The target is a DUF2730 family protein from Mariprofundus ferrooxydans.

Target sequence: MMDANFWLAVLRDVLTGAVYLYVFFSNRRKATTKNIEDMKAHVAEQQKLNDKRLTMLESDIKHLPTHTDLDSINKTLSNVEGTLGGLKRAVDLMNQHLLNSKGKA

Starting binder: DDAIIIRLLAEIIDLMLFVELLEAYIERLIEKSGGEARERLERRLERAREYRRELRELARRIDPDGKRYAKIAIIIKQENAPRIQRIKDLINN

All structures and binding effects described here were computed, and none was measured.

## Mutant 1: Ala37Arg

Ala37, in the binder's second helix, had no steady target contact. The predicted verdict on Ala37Arg was an improvement, and this mutant became the incumbent, the design to beat. Arginine formed a salt bridge with target Asp69 and a hydrogen bond to the backbone of Thr66. Its length and positive charge probably recruited partners beyond alanine's reach.

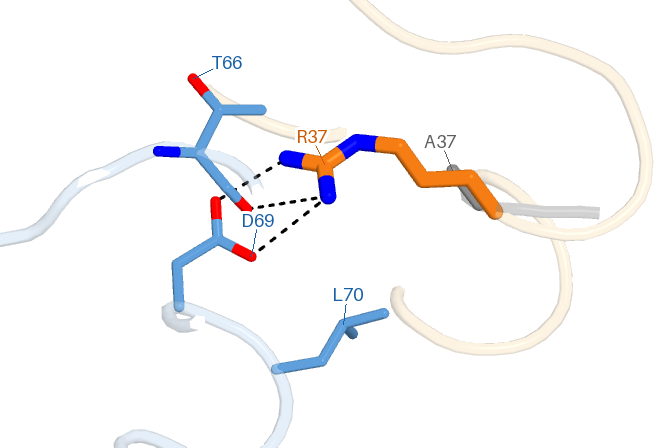
Ala37Arg beside target Thr66, Asp69 and Leu70, with the old side chain gray, the new one orange and target residues blue. In every panel, a dashed line is a polar contact in that particular model; some don't hold up in repeat predictions, and the text doesn't count them.

## Mutant 2: Leu29Phe

Leu29, in the binder's first helix, grazed target Asp69 and Ile73. For predicted binding, Leu29Phe was detrimental and was dropped. Phenylalanine lay against target Thr66 and Asp69, while binder Tyr25 lost target Ile73. The ring may have crowded this polar patch.

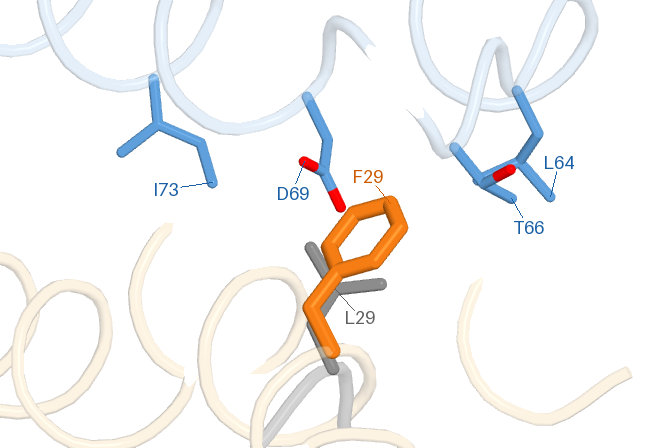
Leu29Phe with target Leu64, Thr66, Asp69 and Ile73.

## Mutant 3: Ile5Val, Arg47Ile

Binder Ile5 touched target Met94, while Arg47 hydrogen-bonded to target Asn74 and rested on Leu77. Predicted binding moved in neither direction, so the incumbent stayed. Both replacements kept the nonpolar contacts. Binder Arg44 took up a hydrogen bond to target Asn74, perhaps compensating for the one lost.

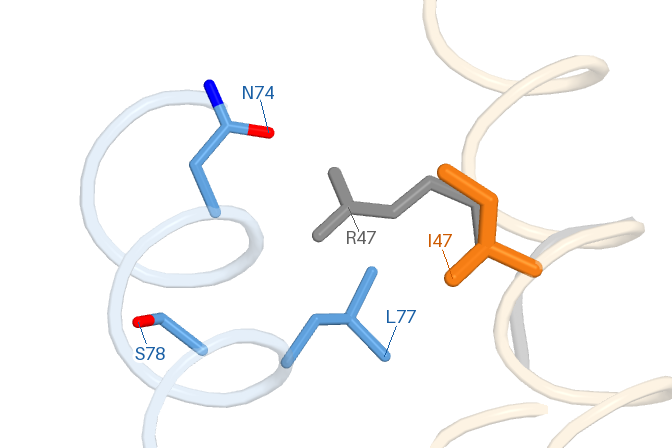
Arg47Ile with target Asn74, Leu77 and Ser78.

## Mutant 4: Leu22Tyr, Ile26Thr, Glu54Ala

Binder Leu22 and Ile26 met target Leu77 and Ile73, respectively; Glu54 touched target Leu84 and paired with Lys88. In this mutant, the modelled interaction was greatly weakened, and the swaps were discarded. Tyr22 reached target Ile73 as well as Leu77, Thr26 lost contact, and Ala54 kept only Leu84. The salt bridges to target Lys88 and Asp69 both vanished. Crowding and lost charge pairing were plausible causes, but no swap was isolated.

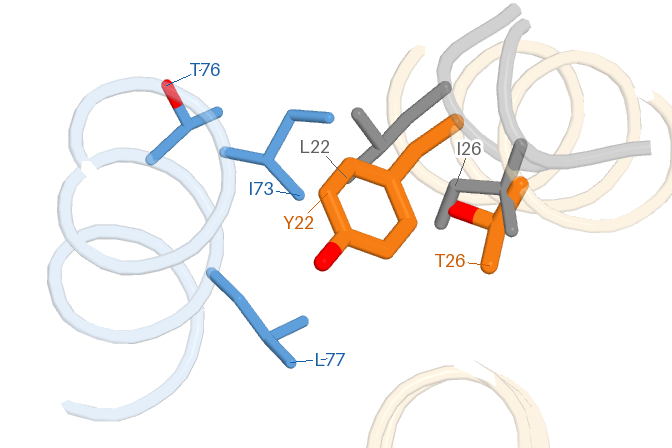
Leu22Tyr and Ile26Thr with target Ile73, Thr76 and Leu77.

## Mutant 5: Arg61Gln, Ile62Leu

Binder Arg61 formed a salt bridge with target Asp92, and Ile62 lay on target Val91 and Met94. The prediction amounted to a neutral change, and neither swap was kept. Gln61 only brushed target Val91 and Asn95, while Leu62 retained Val91. The Asp92 bridge therefore seemed dispensable.

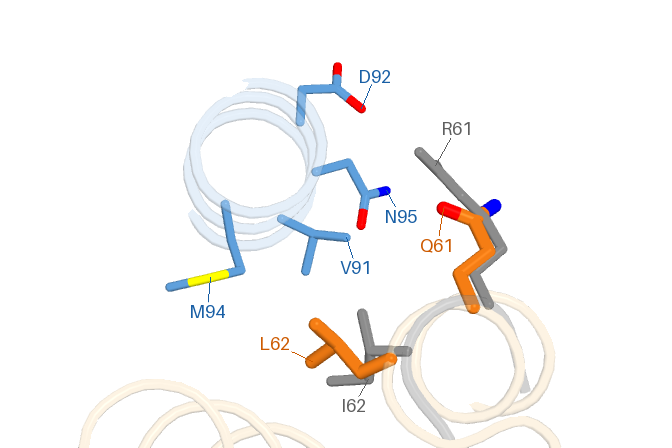
Arg61Gln and Ile62Leu with target Val91, Asp92, Met94 and Asn95.

## Mutant 6: Ile26Ser

Binder Ile26 rested against target Ile73. For computed binding, Ile26Ser was neutral, leaving the incumbent in place. Serine scarcely reached Ile73, suggesting that bulk mattered little here and that mutant 4 had suffered from more than losing this contact.

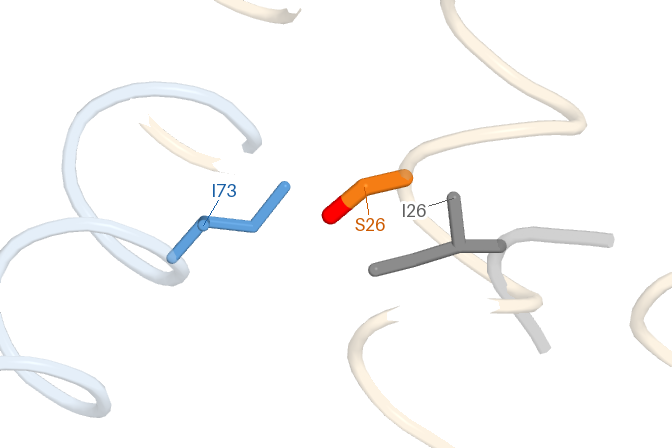
Ile26Ser with target Ile73.

## Mutant 7: Asp14Asn, Arg83Lys

Binder Asp14 hydrogen-bonded to target Gln47 and Asn50. Arg83, in the third helix, paired with target Asp51 and touched Leu54. Predicted binding went upward, making this the new incumbent. Asn14 kept the bond to Asn50, and Lys83 preserved arginine's contacts while hydrogen-bonding to target Thr55. Binder Asn80 also gained target Asn50 and Leu54. The polar network may have fitted better, though neither swap could be credited alone.

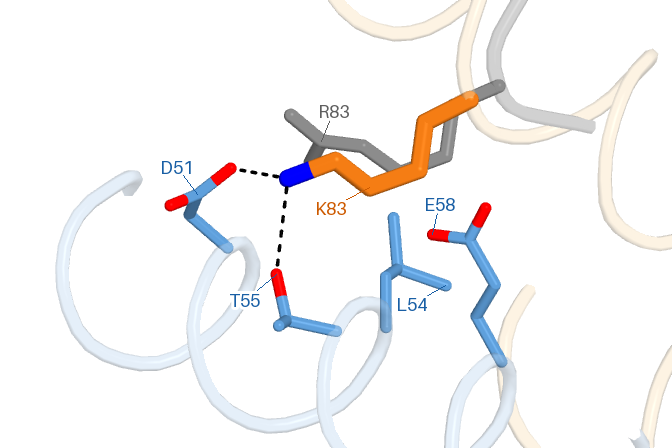
Arg83Lys with target Asp51, Leu54, Thr55 and Glu58.

## Mutant 8: Phe18His, Glu79Ala

Binder Phe18 nestled among target Arg53, Leu57, Thr76 and Val80, whereas Glu79 skimmed target Val43 and Gln47. The modelled interaction was weakened, and the mutant was set aside. His18 lost Val80, and Ala79 had no lasting contact. A smaller, more polar ring probably suited the largely nonpolar site less well.

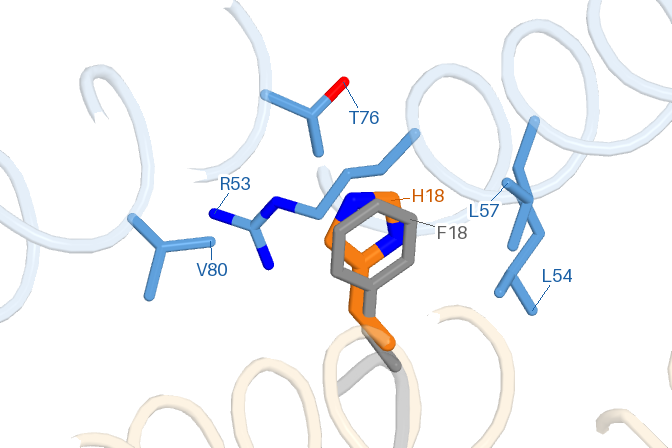
Phe18His with target Arg53, Leu54, Leu57, Thr76 and Val80.

## Mutant 9: Ala3Glu, Tyr25Trp, Arg37Tyr

Binder Ala3 touched target His42, Tyr25 touched target Ile61 and Ile73, and Arg37 paired with target Asp69. Together the swaps were a predicted setback and were not retained. Glu3 stayed on His42, and Trp25 extended onto target Leu57, Asp60 and Asp69. Tyr37 bonded to the target's Thr66 backbone but could not form the salt bridge, a loss that may have outweighed the broader packing.

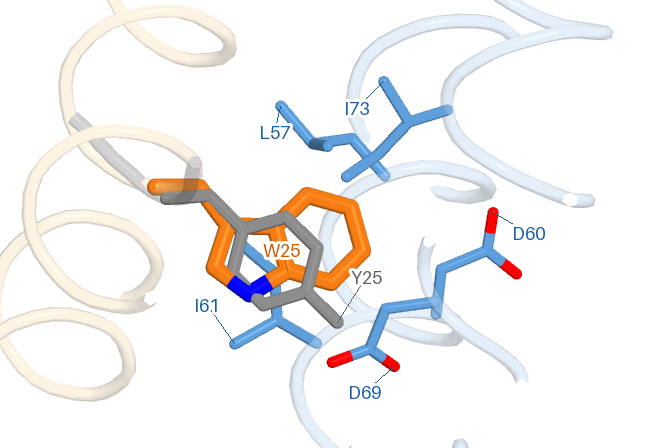
Tyr25Trp with target Leu57, Asp60, Ile61, Asp69 and Ile73.

## Mutant 10: Leu8Phe, Glu79Asp, Lys83Tyr

Binder Leu8 met target Val91, Glu79 grazed target Val43 and Gln47, and Lys83 engaged target Asp51, Leu54 and Thr55. The combination was detrimental to predicted binding, so the incumbent stood. Phe8 moved to target Ala90 and Met94, Asp79 remained marginal, and Tyr83 kept only Leu54. Removing the positive charge opposite Asp51 was a likely contributor.

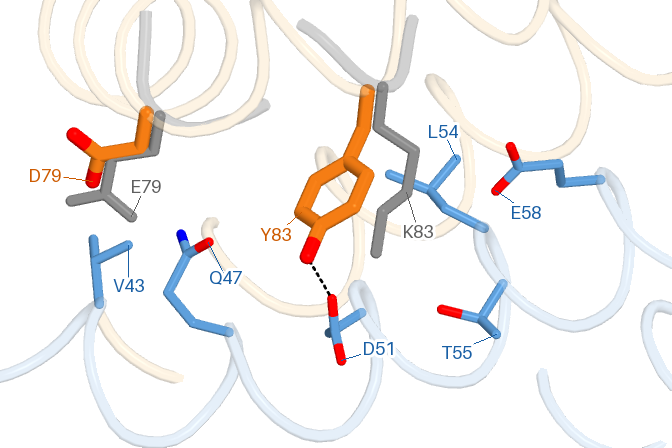
Lys83Tyr and Glu79Asp with target Val43, Gln47, Asp51, Leu54, Thr55 and Glu58.

## Mutant 11: Ile76Leu, Leu90Lys

Binder Ile76 sat on target Val43, and Leu90 lightly touched target Glu58, Ile61 and Lys62. Computed binding went downward, and both swaps were dropped. Leu76 added target Gln47 and Lys90 formed a salt bridge with Glu58, but binder Ile72 and Ile75 lost Val43. The new charge pair perhaps failed to repay the disturbed hydrophobic packing.

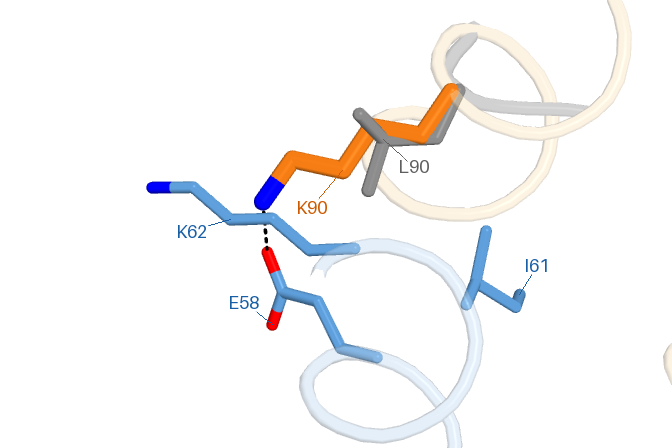
Leu90Lys with target Glu58, Ile61 and Lys62.

## Mutant 12: Ala10Val, Tyr25Trp, Lys77Leu

Binder Ala10 contacted target Val43 and Gln46, Tyr25 contacted target Ile61 and Ile73, and Lys77 had no steady partner. The predicted interaction was strengthened, and this mutant took over as incumbent. Val10 added target His42, and the binder's new Leu77 found Leu15 in a target loop. Trp25 spread as in mutant 9, now with binder Arg37 intact. Extra nonpolar burial probably helped, although each swap's share was unresolved.

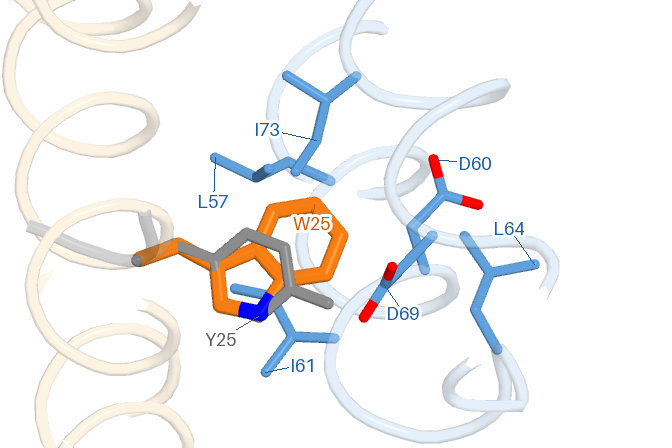
Tyr25Trp with target Leu57, Asp60, Ile61, Leu64, Asp69 and Ile73, the old binder overlaid on the new pose.

## Mutant 13: Ile12Phe, Arg61Pro, Leu77Ala

Binder Ile12, Arg61 and Leu77 engaged target Leu87, Asp92 and Leu15, respectively. The computed result was a setback, and the incumbent remained. Phe12 added target Val91, but Pro61 and Ala77 lost their partners. Since glutamine had been tolerated at binder position 61, helix distortion by proline or the lost Leu15 contact seemed likelier causes than the missing salt bridge.

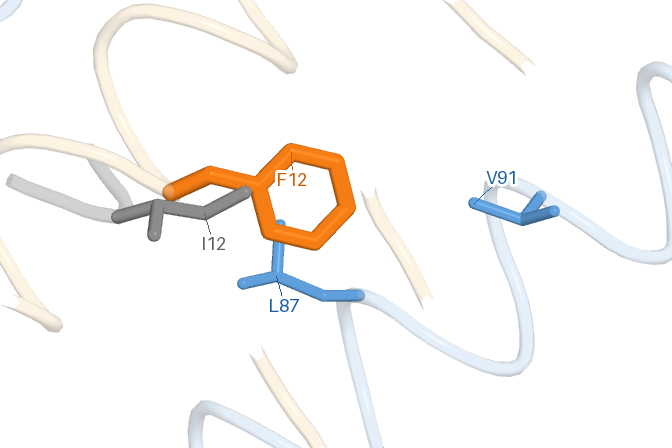
Ile12Phe with target Leu87 and Val91.

## Mutant 14: Glu79Ala

Binder Glu79 made only glancing contact with target Val43 and Gln47. For predicted binding, Glu79Ala was neutral and was not adopted. Alanine grazed the same residues. Although tested on a later incumbent, this swap pointed to Phe18His as the probable liability in mutant 8.

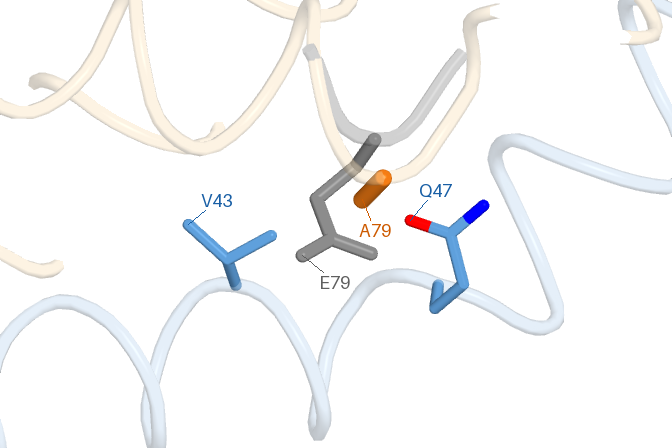
Glu79Ala with target Val43 and Gln47.

## Mutant 15: Asp2Met, Arg7Ala

Binder Asp2 had no stable contact, and Arg7 brushed target His42 and Glu45. Modelled binding declined, so the pair was discarded. Met2 found no partner, while Ala7 settled on His42. The pose shifted, with binder Ile6 and Val10 losing His42 and Val10 also losing target Val43. The original contacts did not explain this shift.

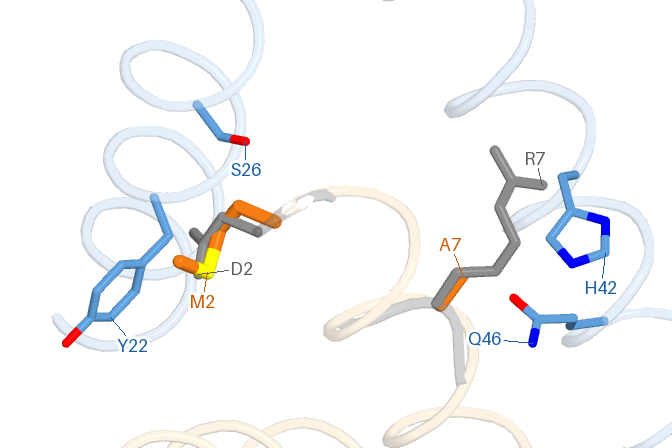
Asp2Met and Arg7Ala with target Tyr22, Ser26, His42 and Gln46, the old binder overlaid on the new pose.

## Mutant 16: Ile5Met, Phe18Pro

Binder Ile5 lay on target Met94, and Phe18 on target Arg53, Leu57, Thr76 and Val80. The predicted interaction was greatly weakened, and neither swap survived. Met5 lost contact, while Pro18 touched only target Arg53 and Leu54. Proline removed the aromatic ring and probably strained the helix, though Ile5Met may have contributed.

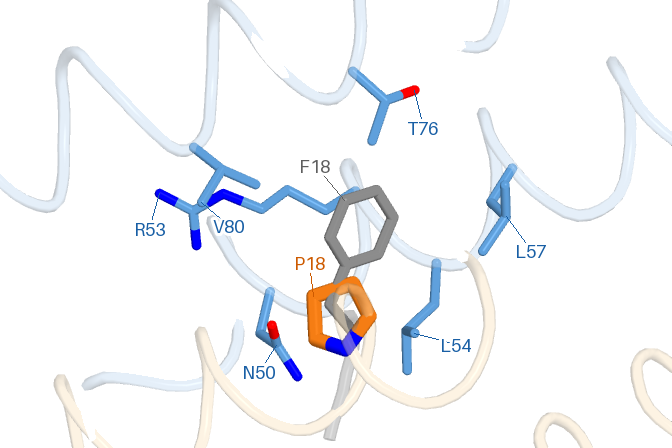
Phe18Pro with target Asn50, Arg53, Leu54, Leu57, Thr76 and Val80.

## What the predictions favored

The best design was mutant 12, carrying Ala10Val, Asp14Asn, Tyr25Trp, Ala37Arg, Lys77Leu and Arg83Lys. It had a confidently modelled interface and was predicted to bind far better than the starting design.

Final binder: DDAIIIRLLVEIINLMLFVELLEAWIERLIEKSGGERRERLERRLERAREYRRELRELARRIDPDGKRYAKIAIIILQENAPKIQRIKDLINN

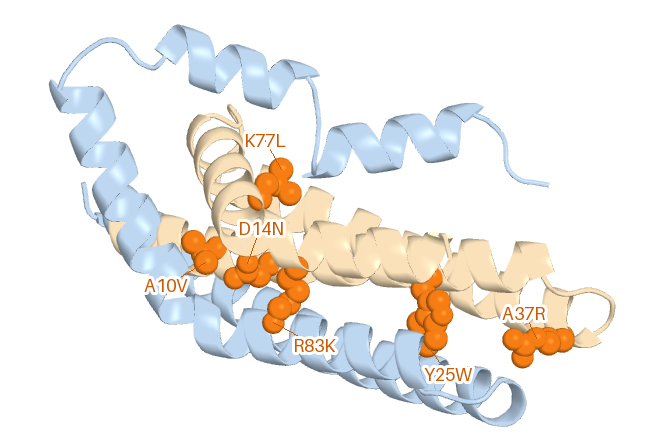
The final complex, with the target pale blue, the binder pale orange and side chains changed from the start as orange spheres.

The predictions favored hydrophobic coverage along the target's helices. Binder Phe18 appeared important against target Leu57 and Val80, while binder Leu22, Tyr51 and Leu58 covered target Leu77, Leu84 and Leu87. Binder Val10, Trp25 and Leu77 were favored as a group, facing target Val43, Ile61 and Leu15, respectively.

They also favored well-placed positive charge: arginine at binder position 37 opposite target Asp69, the clearest single gain, and lysine at 83 opposite target Asp51, accompanied by Asn14 bonding to target Asn50. Binder positions 26, 47 and 79 appeared permissive.

The models argued against phenylalanine at binder position 29 and, less directly, against losing Phe18, putting tyrosine at 37 or 83, disturbing the packing on target Val43, or placing proline within a helix.